The binder covered a mostly helical surface of a bacterial TIR domain-containing protein, where residues from near both ends of the target sequence formed a hydrophobic patch bordered by charged side chains.

Target sequence: MVYSPAEVRALTPIRNSVEKRASLPDPRDVFLCHAWDDRGGAAKELHDLLVSRGVSVWFSEKDVALGTSLLREIDKGLAKSRVGIVLVTPALLGRVRGEGIADKELSALLARDLLVPIVHGTTYEALREVSPLLGSRSGLSTAEASMADVAAKLAELVTL

Starting design, a 78-residue minibinder: SELEEILEEVKEVAKEFDEVLKKGKGKDKKMVQYYLSTFRILKFQAKLNAYAGDYEEARKDVRLAKGLTAEFKEKISQ

The predicted pose of the binder on its target:
Amino acid sequence: MVYSPAEVRALTPIRNSVEKRASLPDPRDVFLCHAWDDRGGAAKELHDLLVSRGVSVWFSEKDVALGTSLLREIDKGLAKSRVGIVLVTPALLGRVRGEGIADKELSALLARDLLVPIVHGTTYEALREVSPLLGSRSGLSTAEASMADVAAKLAELVTL
Amino acid sequence: SELEEILEEVKEVAKEFDEVLKKGKGKDKKMVQYYLSTFRILKFQAKLNAYAGDYEEARKDVRLAKGLTAEFKEKISQ
Repeated sequence: MVYSPAEVRALTPIRNSVEKRASLPDPRDVFLCHAWDDRGGAAKELHDLLVSRGVSVWFSEKDVALGTSLLREIDKGLAKSRVGIVLVTPALLGRVRGEGIADKELSALLARDLLVPIVHGTTYEALREVSPLLGSRSGLSTAEASMADVAAKLAELVTL
Repeated sequence: SELEEILEEVKEVAKEFDEVLKKGKGKDKKMVQYYLSTFRILKFQAKLNAYAGDYEEARKDVRLAKGLTAEFKEKISQ
């Protein structure tokens, strides 16, 4: 397994937050935030890979309620999980463009070091165009690593 | 390889830490949790820096983990 310096910088602060949340009563290791259109594809692939590595994942197979903001979904997921994974695909970018993101709430959330963006089928440049705050956050990408490699790095991040 | 050497050192210090942790069982819960959490963070950093090929930083993390383990051992002996 190979990490880039950018990946080390992205994951190190999140590991501190994982340890701070280790004592929560019965939380899932990870909340997986994804676009509804990815639920049977990329999101399911990542979910299955994480589960195969012993990571407990909160992954909604139910239809996401229309009108529910992305940030509210993330807040709900983090109430039950130590860390949130945001699977950034073209479909997710479309949702963010349509909803917008409240910068004050996002800034406060990002300061807690609980979110790891994963770019799949798109770029961090495309993410920054839609959400400068979220796109300025370091994370992982499947551009040069397989989804299996990304899942292995996430499993290392959240294992106690 | 240098990667393999560092990963083996991480395993060795983790075994030593675990022995100290067992001796500290039933002591000050906040103190024990502090050392456990801090050790796990240093272990994570050492492994990631080693896998990134930054062996100097990885070895620094291992030295810090060893020092933490020695400090923890002293604390539980008091």

All structures were computed, and each effect reflected a model's rating of the predicted interface rather than a measurement.

The binder's second helix lay across this surface, with F44 in the middle against target L11, R15, E156 and L157. On one side, binder S37, R40 and I41 gathered around target E19. On the other, binder L48, Y51 and A52 met Y3 in a target loop. Every substitution was made in the binder, on the current lead.

The first step, K to R at position 47, ranked higher than the starting design. The lysine had formed a salt bridge with target E156, and arginine kept it while also packing against that residue, plausibly helped by its broad guanidinium group. Binder Y51 also gained a backbone-to-backbone hydrogen bond with target Y3. This design became the current lead.

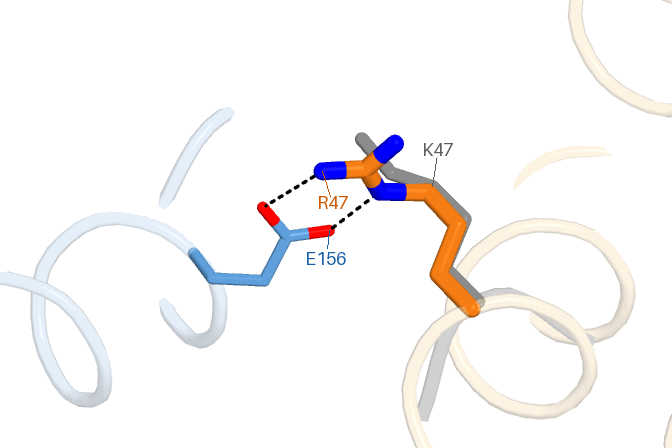
K to R at position 47 beside target E156, with the old side chain gray, the new one orange and the target blue. These views use one predicted model apiece and draw its polar contacts as dashes; the text goes by what most predictions agree on, which may be fewer bonds.

The next step combined K to N at position 30, L to I at position 48 and Y to K at position 51, and was predicted to strengthen binding. Position 30 had no lasting target contact in either form. I48 stayed against target Y3 and V8 but lost leucine's contact with L11. K51 preserved the packing and backbone hydrogen bond with target Y3 and added a salt bridge to E156, while binder R47 kept its own bridge but stopped packing there. The added charge pair may have driven the gain, though it was not tested alone. All three substitutions were carried forward.

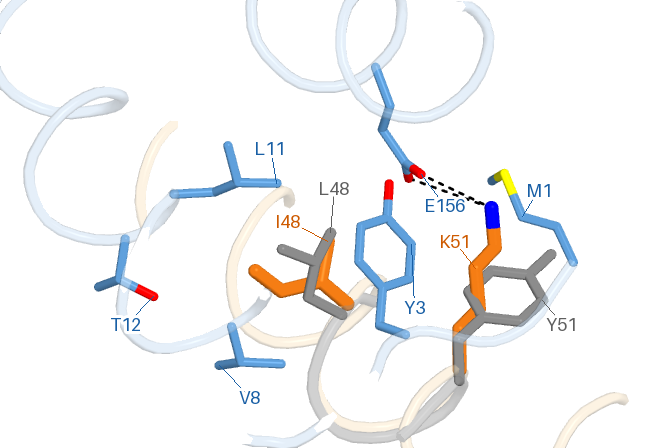
L to I at position 48 and Y to K at position 51, with target Y3, V8, L11 and E156.

R to H at position 40, N to A at position 49 and A to M at position 52 together ranked far lower. R40 had formed a salt bridge with target E19 and packed against L160, N49 had grazed target V8, and A52 had rested on target Y3. The variant could not be placed reliably, so a lost charge pair and crowding by methionine were only possible explanations.

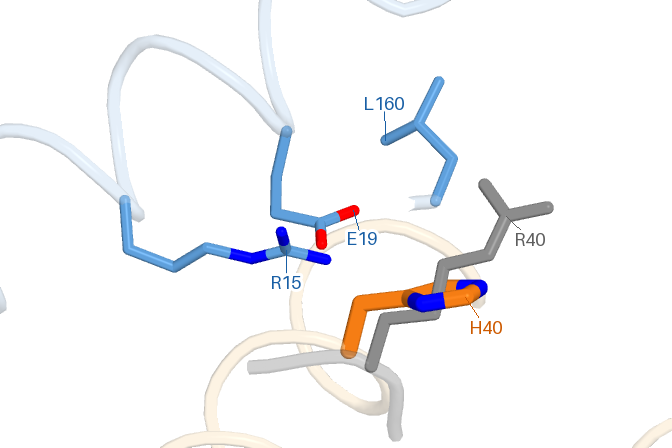
R to H at position 40, near target R15, E19 and L160.

Changing S to N at position 37, Q to T at position 45 and R to N at position 47 was predicted to be tolerated, with about the same rank. N37 lay against target E19 as serine had, but T45 now only brushed target T12, and N47 gave up the salt bridge to target E156. That bridge may have been dispensable because binder K51 also paired with E156. The current lead was kept.

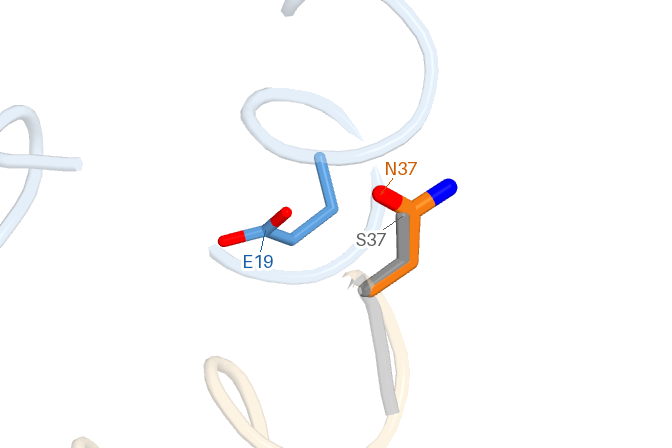
S to N at position 37, beside target E19.

Predicted affinity decreased sharply with R to K at position 40, F to M at position 44 and K to I at position 51. No dependable binding arrangement emerged. Lysine retained the charge facing target E19, but methionine replaced the central aromatic ring with a flexible chain, and isoleucine could not form a salt bridge with target E156. Any of the three could have contributed.

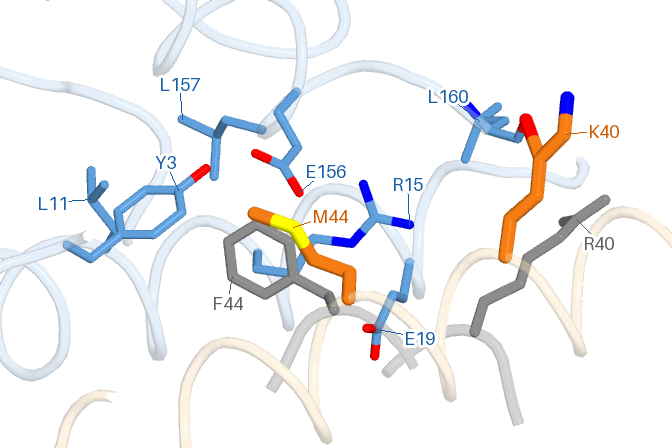
F to M at position 44 and R to K at position 40, with target L11, R15, E19 and L157.

A step making R to K at position 47, I to L at position 48 and A to S at position 52 ranked lower. K47 still paired with target E156, L48 regained target L11, and S52 met target Y3 as alanine had. These contacts did not explain the decline.

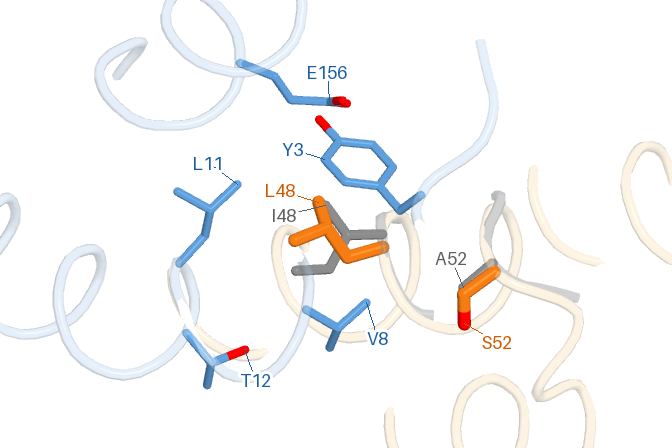
I to L at position 48 and A to S at position 52, with target Y3, V8 and L11.

R to G at position 40, I to K at position 41 and K to M at position 51 were predicted to be severely damaging as a set. The model found no convincing placement. The substitutions removed side chains that had formed salt bridges with target E19 and E156, and put a charge where isoleucine had packed against target N16 and E19. Glycine may also have destabilized the helix.

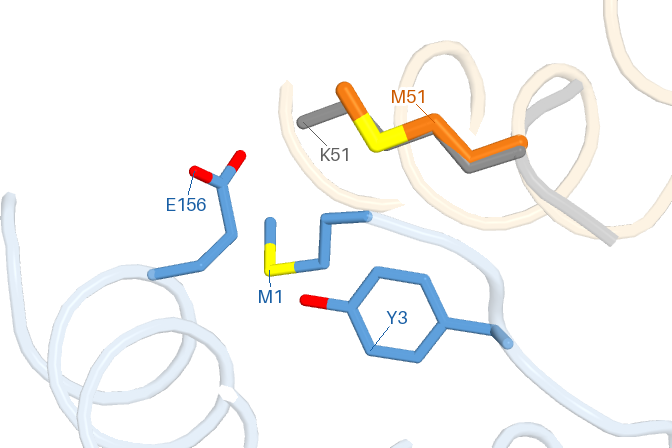
K to M at position 51, with target M1, Y3 and E156.

The combination of R to E at position 40, N to L at position 49 and K to F at position 51 was predicted to weaken binding. The binder sat differently: E40 lightly touched target V8 and R9, L49 had no consistent partner, and F51 lay against target E19 and L160 instead of Y3 and E156. Repulsion between the new glutamate and target E19 may have disfavored the original arrangement.

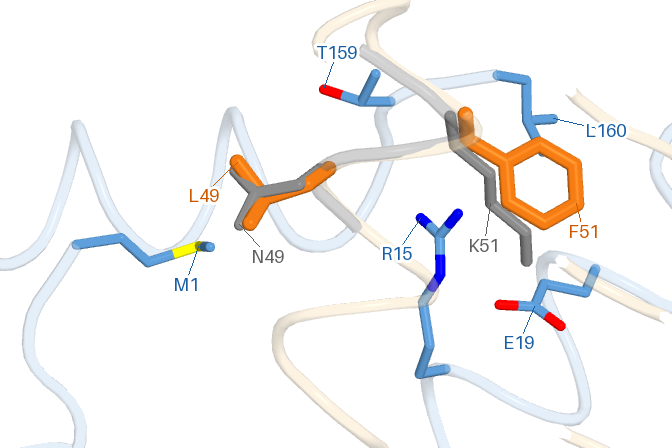
K to F at position 51 and N to L at position 49 near target E19 and L160, with the old binder overlaid on the new pose.

With R to K at position 47, I to L at position 48 and K to R at position 51, predicted affinity decreased. K47 held its salt bridge and L48 again reached target L11. R51 kept the packing and hydrogen bond with target Y3 but lacked lysine's bridge to E156. Both steps that restored K47 and L48 had now ranked lower, suggesting a preference for the R47 and I48 pair, although each included a third substitution.

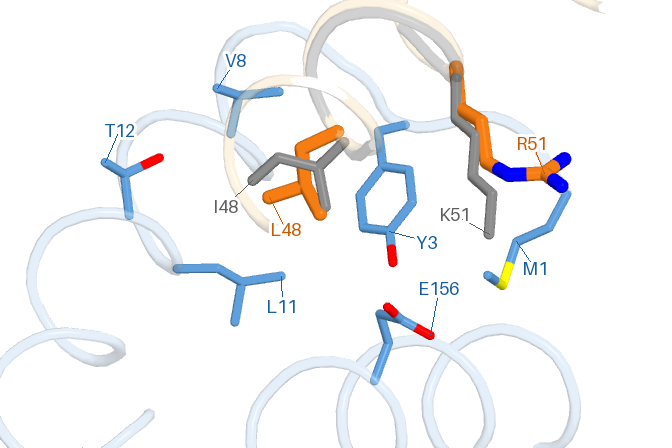
I to L at position 48 and K to R at position 51, with target Y3, L11 and E156.

Substituting S to A at position 37, I to L at position 41 and F to V at position 44 ranked far lower. S37 and I41 had both touched target E19, and F44 had covered the middle of the site. The new contacts were uncertain, but valine, much shorter than phenylalanine and less suited to a helix, was a likely cause.

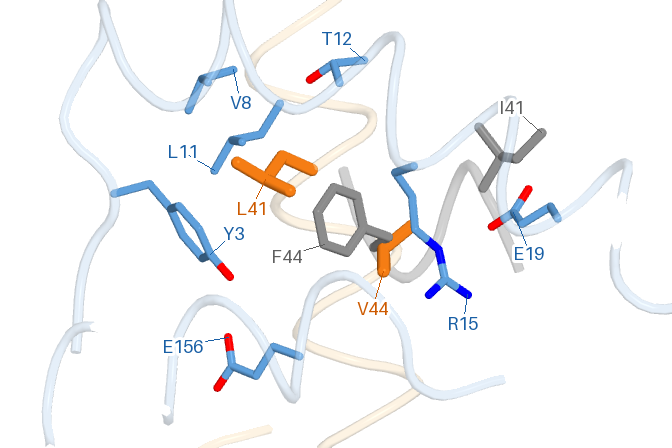
F to V at position 44 and I to L at position 41, with target L11, R15, E19 and E156.

I to A at position 48, N to D at position 49 and A to G at position 52 were together predicted to weaken binding greatly. The old residues had faced target Y3 and V8, and the variant had no trustworthy position on the target. Shrinking two nonpolar side chains and adding a carboxylate probably left this hydrophobic area poorly covered.

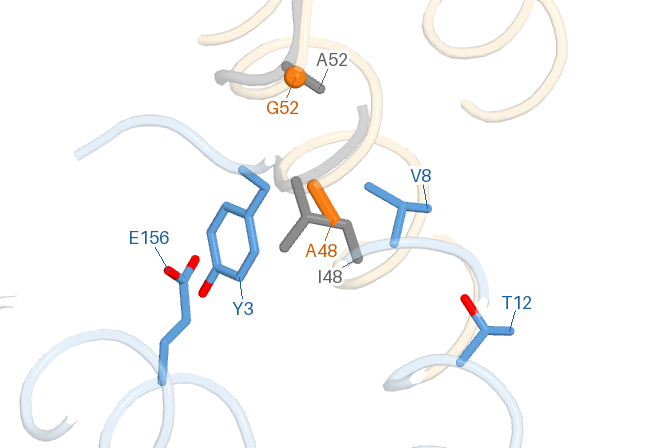
I to A at position 48 and A to G at position 52, with target Y3 and V8.

The following step, I to L at position 41, L to Y at position 42 and D to L at position 61, was predicted to be advantageous. L41 kept isoleucine's contacts with target N16 and E19 and also reached R15, perhaps because leucine branches farther from the backbone. Neither position 42 nor position 61, in the third helix, had a stable target contact before or after, though either might have affected the binder's fold. All three entered the current lead. The result also suggested that L41 had not, by itself, caused the earlier drop alongside V44.

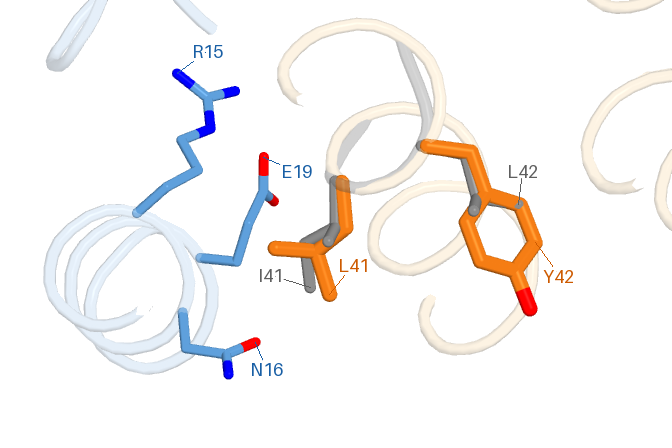
I to L at position 41 and L to Y at position 42, with target R15, N16 and E19.

D to L at position 54 left the ranking essentially unchanged. The aspartate, in a binder loop, had made no persistent contact, whereas leucine packed against target P5. This peripheral contact brought no evident benefit, and the substitution was not retained.

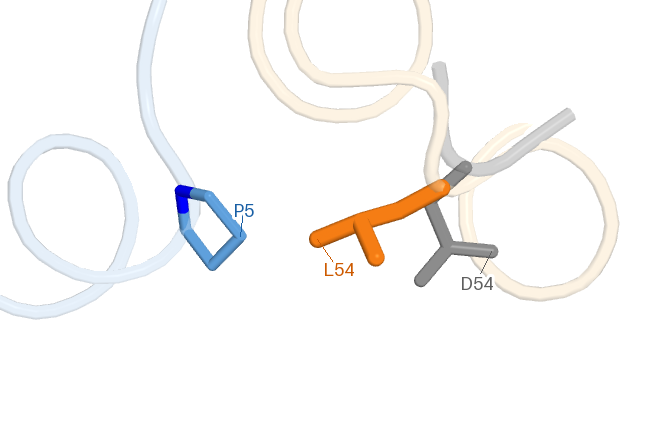
D to L at position 54, beside target P5.

After R to Q at position 40, F to A at position 44 and K to Y at position 51, predicted affinity decreased steeply. In the current lead, R40 paired with target E19 despite lying near the like-charged R15, F44 packed against target R15, E156 and L157, and K51 paired with target E156. Losing the central ring and both charges plausibly explained why no reliable complex was modelled.

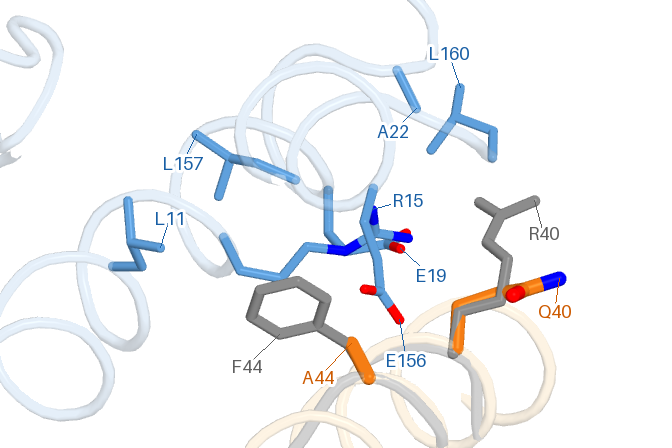
F to A at position 44 and R to Q at position 40 near target R15, E19 and L157, with the variant overlaid on the earlier pose.

A variant with R to L at position 40, F to H at position 44 and I to V at position 48 ranked far lower. Its placement was unresolved, leaving only chemical inference: leucine could not pair with target E19, histidine offered a smaller, more polar central ring, and valine had less bulk to set against target Y3 and V8.

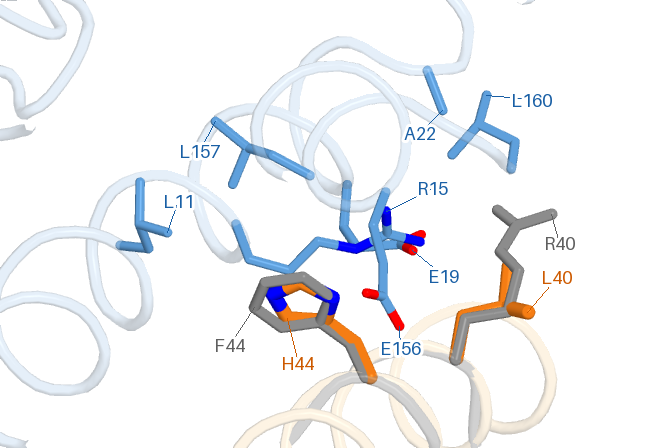
F to H at position 44 and R to L at position 40 near target R15, E19 and L157, with the variant overlaid on the earlier pose.

On its own, A to L at position 52 was predicted to be highly damaging. Alanine had sat directly against target Y3, and with leucine the binder could no longer be positioned with confidence. There was probably too little room for a large side chain, consistent with the earlier steep drop involving M52.

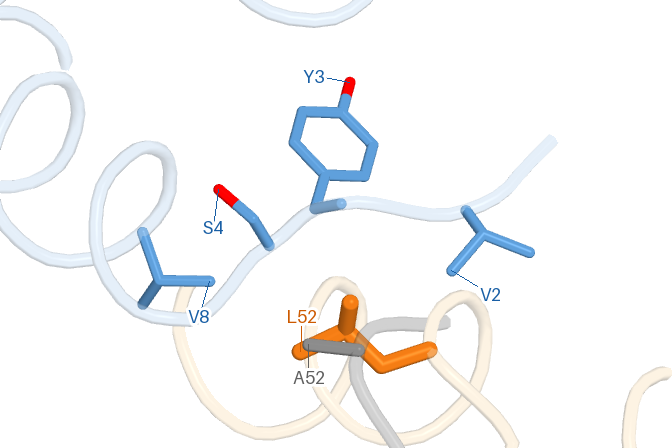
A to L at position 52, with target V2, Y3, S4 and V8.

The best design overall came from the step that introduced L41, Y42 and L61, and also carried N30, R47, I48 and K51. It ranked far higher than the starting design, and its interface was predicted with confidence.

Final sequence: SELEEILEEVKEVAKEFDEVLKKGKGKDKNMVQYYLSTFRLYKFQARINAKAGDYEEARKLVRLAKGLTAEFKEKISQ

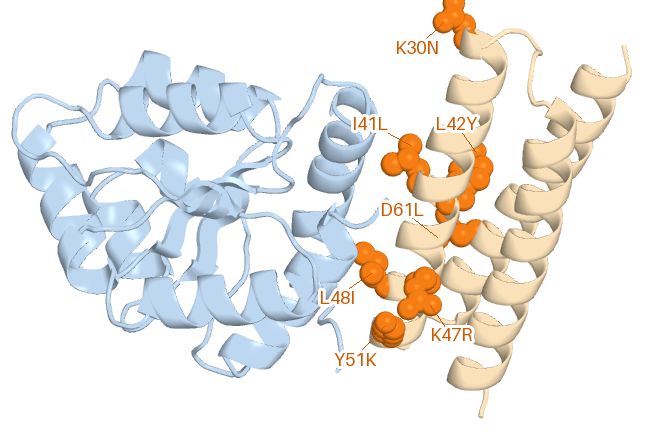
The final complex, with the target pale blue, the binder pale orange and side chains that differ from the start as orange spheres.

Overall, the predictions favored a binder helix with a large aromatic side chain, F44, at the center and positive charges on either side: R40 for target E19, and K51 and R47 for target E156, with R47 apparently the more dispensable. They favored aliphatic packing from L41 against target R15, N16 and E19 and from I48 against target Y3 and V8, with a small alanine at position 52. Binder positions 37, 45 and 54 accepted the alternatives tried. Every variant replacing R40 or F44 ranked lower, usually far lower, although those substitutions always came with others. The changes to avoid on this evidence were losing the central ring, removing or reversing the charge at position 40, shrinking position 48 and, most directly shown, adding bulk at position 52.